Researcher: The target is the probable bacterial chemoreceptor glutamine deamidase CheD: MASLIIGIGDCKLSSDPADVLVTHALGSCIAILIHDPVARVAGLLHYMLPESSLDLDRAARNPFLYADTGIPLLFQNAYDLGAIKSRMVVMAVGGAHMLDVNDTFHIGQRNHQAMRRIFHRAGVQVQKEEIGGKASRTVRIDVGSGRVQLRVSGEPECEMSASSRRKGFSHALQHPDWE

The starting minibinder is: SEEEVYRQAAREARVMFREYVDLMKKRDGVKDISDLSPDELAKILRAVVEYFNNYVREVREDEQ

Structure prediction before any mutation:
Amino acid sequence: MASLIIGIGDCKLSSDPADVLVTHALGSCIAILIHDPVARVAGLLHYMLPESSLDLDRAARNPFLYADTGIPLLFQNAYDLGAIKSRMVVMAVGGAHMLDVNDTFHIGQRNHQAMRRIFHRAGVQVQKEEIGGKASRTVRIDVGSGRVQLRVSGEPECEMSASSRRKGFSHALQHPDWE
Amino acid sequence: SEEEVYRQAAREARVMFREYVDLMKKRDGVKDISDLSPDELAKILRAVVEYFNNYVREVREDEQ
Repeated sequence: MASLIIGIGDCKLSSDPADVLVTHALGSCIAILIHDPVARVAGLLHYMLPESSLDLDRAARNPFLYADTGIPLLFQNAYDLGAIKSRMVVMAVGGAHMLDVNDTFHIGQRNHQAMRRIFHRAGVQVQKEEIGGKASRTVRIDVGSGRVQLRVSGEPECEMSASSRRKGFSHALQHPDWE
Repeated sequence: SEEEVYRQAAREARVMFREYVDLMKKRDGVKDISDLSPDELAKILRAVVEYFNNYVREVREDEQ
């Protein structure tokens, strides 16, 4: 059954193994996908902007628009469903260099940098990134399996592999409250 | 439905337009959209139209 669609500034989680979480049109925005394979919890966040200081009133009304408010809330909602931080498989998709506004504000780059800083501070390793480039992307996660599939617009869908090791985080940073 | 896809694409395009206008106003130190330069507004509009078109195309690709 159900594909649960996540739009800009939206976040959904599920522990129903029949669910698929999907988001479309990832240009300079970034999708964060999480899966706890033991708790059988998946989540998908589609944030648009790097930091809530850009508009504090809007961030209060919708924290999922921003990396710095949306990412902690995604994880907290996953914890509320029984997920545990150390088991979380985390993937990130988007942050493309779109020519118009992104050239002016470097939104894709700033969204990626914000994500990296937030996860580094929290001691969270991102298992796989599909960030950058110039193409729009669709990404989905199967809640039951945690399998993530990616489509670069106009190309065949492919599975995102977790096989590549990432450089580790430094543990000198203070852990955020959402830990 | 196709109408539902277009309606959702429009809702998200509106969000993007609003947020990009606010970014540009803050950078330029202006309070009103009418004070943005035509070049900056055109960049915002192109990004919003591109998002709308990408959304519709990608949902259709997904439904095949």

Modeller: All structures and outcomes here are computed, not measured by experiment.

Researcher: For the first trial, is E12Q in the binder a favourable change for binding?

Modeller: It is predicted to be neutral. On the binder's first helix, Glu12 lies against target Gly7 and Ile8 and hydrogen-bonds to the Ile8 backbone. Glutamine packs less against Ile8 but keeps that bond, so the charge seems dispensable. The starting design remains our template, the best design so far.

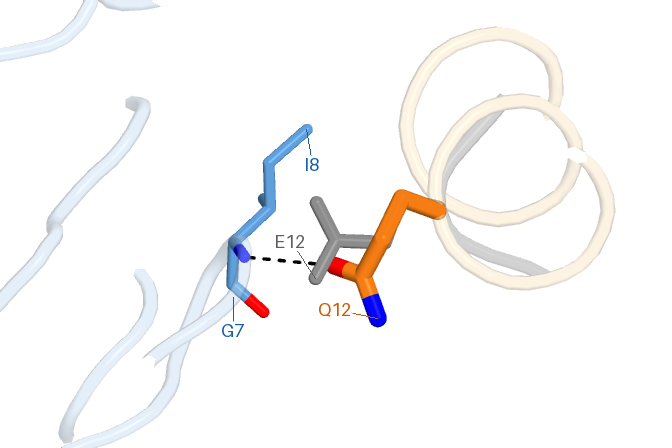
E12Q beside target Gly7 and Ile8, with the old side chain gray, the new one orange and target residues blue. In every panel, a dashed line is a polar contact in that particular model; the description keeps to bonds found in a majority of the models.

Researcher: Does N54H make the binder less effective?

Modeller: No, it is predicted to be about equally effective. Asn54, on the binder's second helix, rests against target Ser136. Histidine adds a hydrogen bond there and reaches target Met98, but other contacts come and go, perhaps cancelling the gain. The template stays.

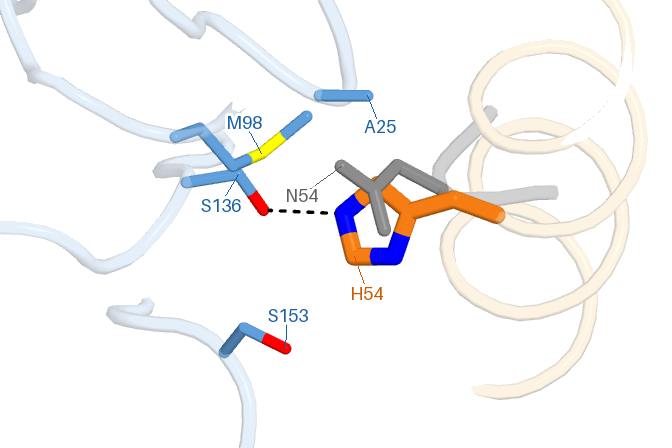
N54H with target Ala25, Met98, Ser136 and Ser153.

Researcher: Is E12L+K26R+Y55K likely to strengthen binding?

Modeller: No, predicted binding is far weaker, and the set is dropped. In the template, binder Glu12 bonds to target Ile8, binder Lys26 only grazes target Leu54, and binder Tyr55 covers target His24 and Ala25. Losing that aromatic ring could be costly, but the variant cannot be placed reliably on the target, so its contacts offer no explanation.

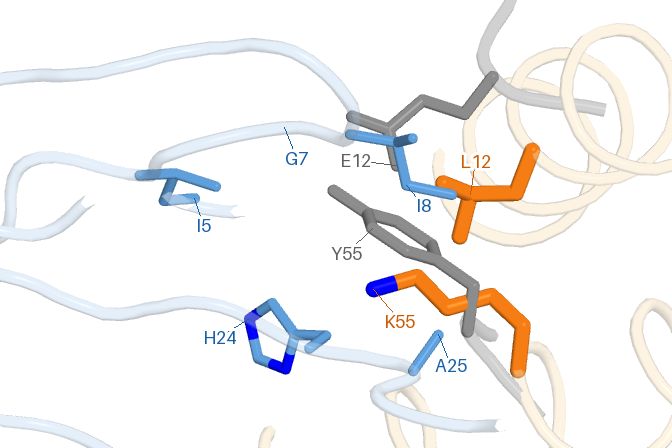
Y55K and E12L with target Gly7, Ile8, His24 and Ala25.

Researcher: Would you expect V15I+R27K+V59A to destabilise the complex?

Modeller: No, the complex is predicted to be stabilised, and this becomes the template. Binder Ile15 reaches target Ile8, which the shorter valine hardly met. Binder Lys27 and Ala59 keep their predecessors' contacts with target Phe105 and His24 respectively, while binder Tyr20 gains a hydrogen bond to target Asn102. Better hydrophobic fit may contribute, but no single substitution can take the credit.

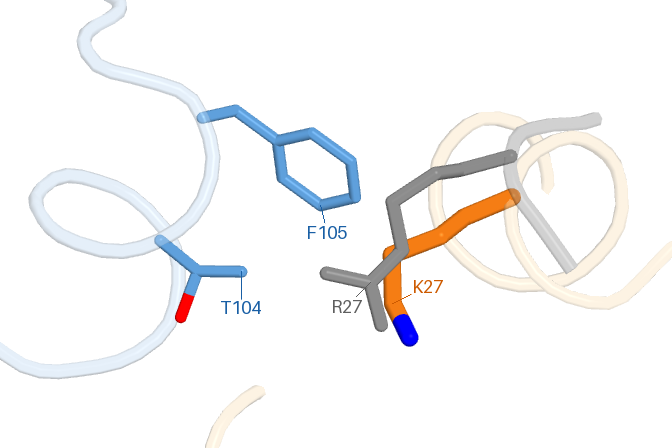
R27K beside target Thr104 and Phe105.

Researcher: Predict the consequence of D22H for target engagement.

Modeller: Weaker engagement is expected, so the template stands. Asp22, on the binder's first helix, forms a salt bridge with target Arg58 while sitting near the like-charged target Asp55. Histidine gives up the bridge, hydrogen-bonds to Asp55 and presses against both residues. Its bulkier ring may fit poorly at this charged pair.

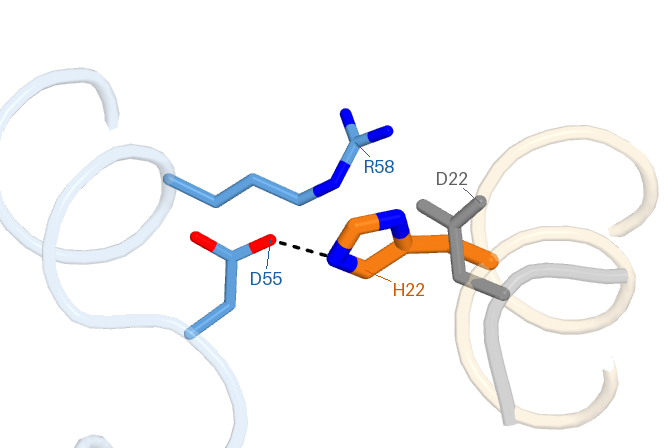
D22H beside target Asp55 and Arg58.

Researcher: Rate I15W+K43G+E61N as positive, negative or null for affinity.

Modeller: Strongly negative in the prediction, so none is kept. Binder Trp15 adds target Leu65 to the Ile8 contact. On the binder's second helix, however, Gly43 loses lysine's contact with target Asp100, and Asn61 loses glutamate's hydrogen bond to the target Gly154 backbone. Glycine may also loosen the helix, though the three effects cannot be separated.

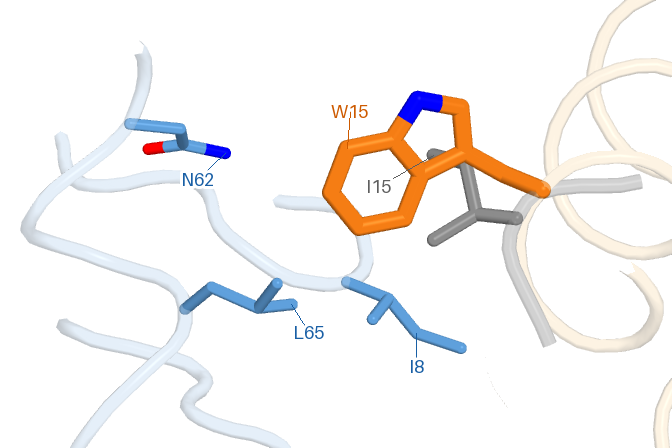
I15W with target Ile8, Asn62 and Leu65.

Researcher: Is M16W+K27L+D62E favourable for binding?

Modeller: No, it is predicted to be unfavourable, and the template is unchanged. Binder Trp16 newly reaches target Leu99, and binder Leu27 reaches target Leu54. Binder Glu62 meets target Val22 and keeps the salt bridge to target Arg140, but loses the one to Arg151. Binder Glu12, Arg18 and Glu19 also shed contacts, suggesting that the added packing disturbs how the first helix sits.

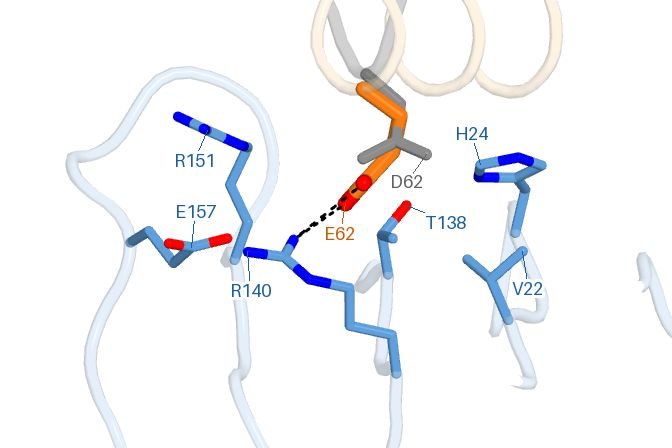
D62E with target Val22, His24, Arg140 and Arg151.

Researcher: Does K27H+R46Y+A59Q render the binder less effective?

Modeller: Yes, less effective as modelled, so it is set aside. Binder His27 still touches target Phe105, and binder Gln59 hydrogen-bonds to target His24 where alanine simply packed. Binder Tyr46 stays against target Asp100 but cannot replace arginine's salt bridge. That loss is a plausible cause, though this trial does not isolate it.

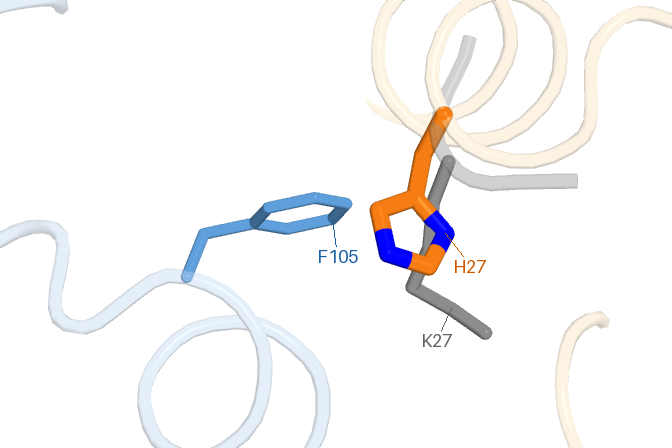
K27H beside target Phe105.

Researcher: Is D22N likely to strengthen binding?

Modeller: No, the prediction is neutral, and the template keeps Asp22. Asparagine trades the salt bridge with target Arg58 for a hydrogen bond to target Asp55 and removes the repulsion there. Histidine makes a similar trade and fares worse, which points to size or shape more than charge.

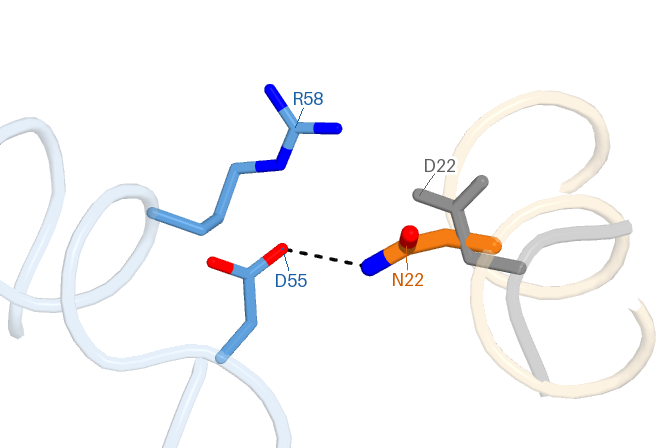
D22N beside target Asp55 and Arg58.

Researcher: Would you expect K43A to destabilise the complex?

Modeller: No, computed stability stays about the same. Alanine touches target Asp100 as binder Lys43 does, so the long, charged side chain appears unnecessary. Alanine also favours helices, so this does not clear the earlier glycine of blame. The template retains lysine.

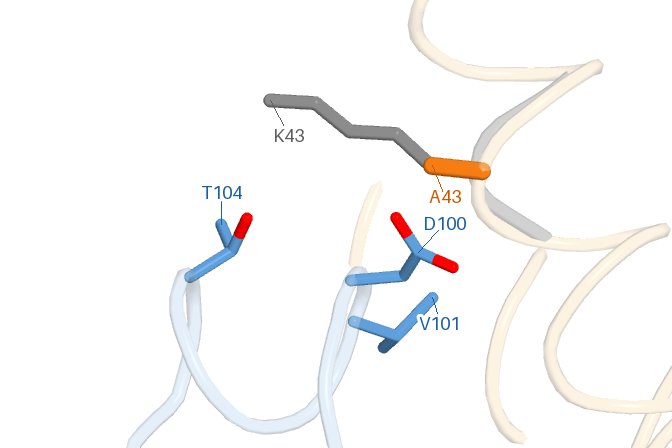
K43A with target Asp100, Val101 and Thr104.

Researcher: What does D62E alone mean for target engagement?

Modeller: No real change is predicted, and it is not adopted. Like binder Asp62, glutamate touches target His24 and pairs with target Arg140 and Arg151, while remaining near the like-charged target Glu157. The setback with M16W+K27L+D62E therefore probably comes from the other substitutions or from the combination.

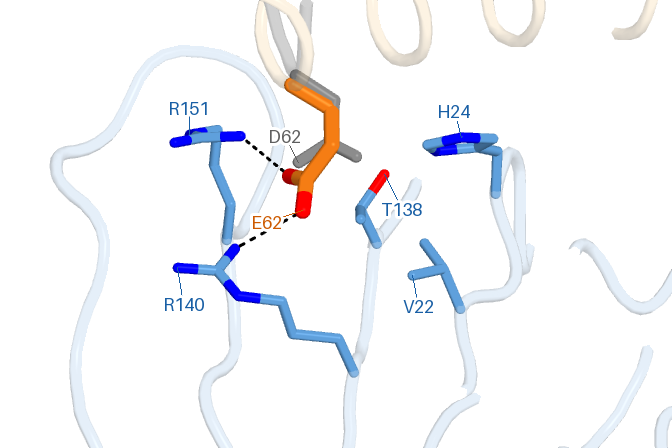
D62E with target His24, Thr138, Arg140 and Arg151.

Researcher: Rate E12Q+R18E+Y51F for affinity.

Modeller: Null, by the prediction, so the template holds. Binder Gln12 keeps the backbone bond to target Ile8, and binder Phe51 lies against target Ile8 and Ala25 just as tyrosine does. Replacing binder Arg18 removes a like charge near target Arg58, but the glutamate scarcely reaches that arginine and forms no salt bridge, which may be why the reversal brings no evident benefit.

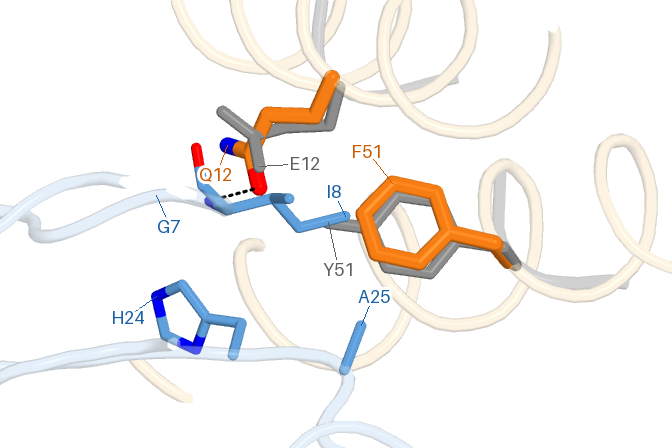
E12Q and Y51F with target Gly7, Ile8, His24 and Ala25.

Researcher: Is Y20F a favourable change for binding?

Modeller: Yes, it is predicted to be favourable, and it joins the template. Tyr20, on the binder's first helix, sits against target Met48, Val101 and Ile107 and hydrogen-bonds to target Asn102. Phenylalanine keeps Met48 and Val101, loses Ile107 and rests against Asn102 without the bond. This largely nonpolar patch may prefer a ring with no hydroxyl to bury. The gain comes even though binder Glu12 loses its backbone bond to target Ile8 and binder Ile15 loses its contact there.

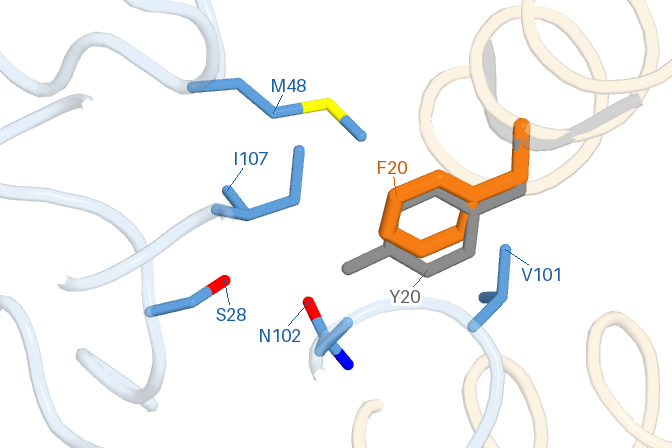
Y20F with target Met48, Val101, Asn102 and Ile107.

Researcher: Predict the consequence of E19A for target engagement.

Modeller: Engagement is expected to weaken, so the template keeps Glu19. This first-helix glutamate lies along target Met48, Leu49 and Leu65 and ends in a salt bridge with target Arg58. Alanine retains only Met48, so both reach and charge probably matter.

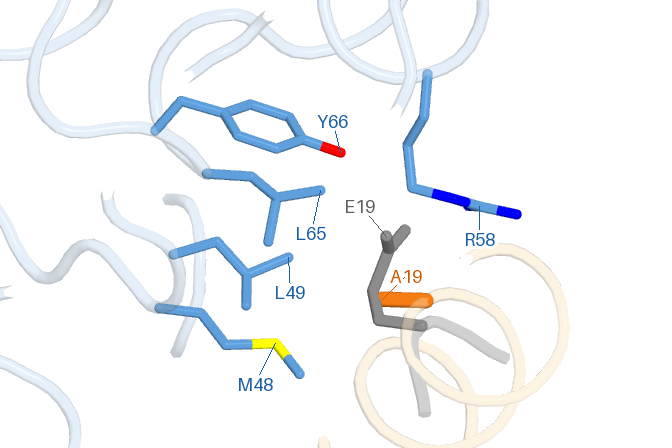
E19A with target Met48, Leu49, Arg58 and Leu65.

Researcher: Is D62S likely to strengthen binding?

Modeller: No, it is modelled as neutral and is not carried forward. Binder Asp62 touches target His24 and pairs with target Arg140, whereas serine makes little contact at all. Relief from repulsion by target Glu157 may offset the lost salt bridge.

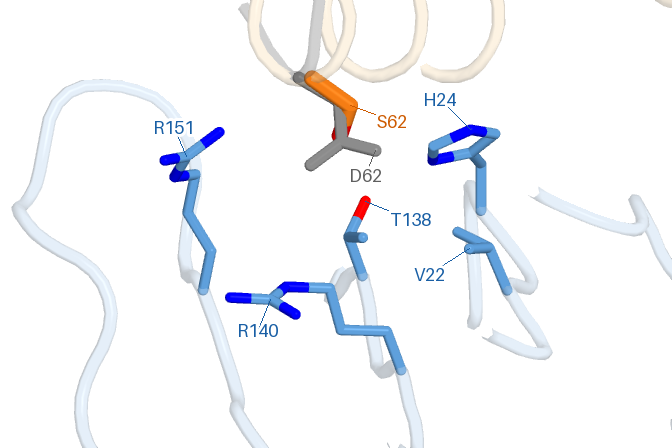
D62S with target His24, Thr138, Arg140 and Arg151.

Researcher: Which design is best overall?

Modeller: The one carrying V15I+Y20F+R27K+V59A, which has a confidently modelled interface and is predicted to bind better than the start: SEEEVYRQAAREARIMFREFVDLMKKKDGVKDISDLSPDELAKILRAVVEYFNNYVREAREDEQ

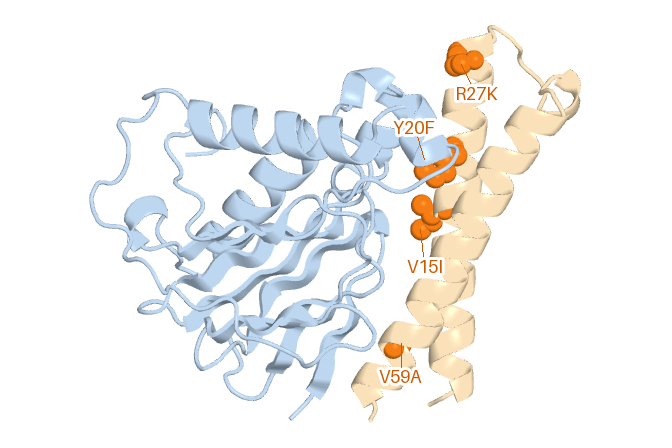
The whole final complex, with the target pale blue, the binder pale orange and side chains that differ from the start as orange spheres.

Researcher: What does this target want from a binder?

Modeller: The predictions favour a first helix with a nonpolar aromatic ring at position 20, against target Met48 and Val101, and a long acidic side chain at 19, reaching target Arg58. Binder position 22 suits a compact polar residue, aspartate or asparagine. Binder Leu23, Met24 and Lys27 cover target Phe105.

On the binder's second helix, Tyr51 and Tyr55 lie around target Ala25, Arg46 pairs with target Asp100, and Glu58 hydrogen-bonds to target Ser136, Thr138 and the Ala25 backbone. These contacts look worth preserving, although none of those positions is tested alone. The binder tolerates glutamine at 12, alanine at 43, histidine at 54, and glutamate or serine at 62.

The predictions argue against alanine at binder position 19 and histidine at 22. With less certainty about the individual cause, they also disfavour the sets that bring tryptophan to 15 or 16, put glycine at 43, or remove Arg46 or Tyr55. Side chains that match the local surface appear to count for more than extra contacts or hydrogen bonds.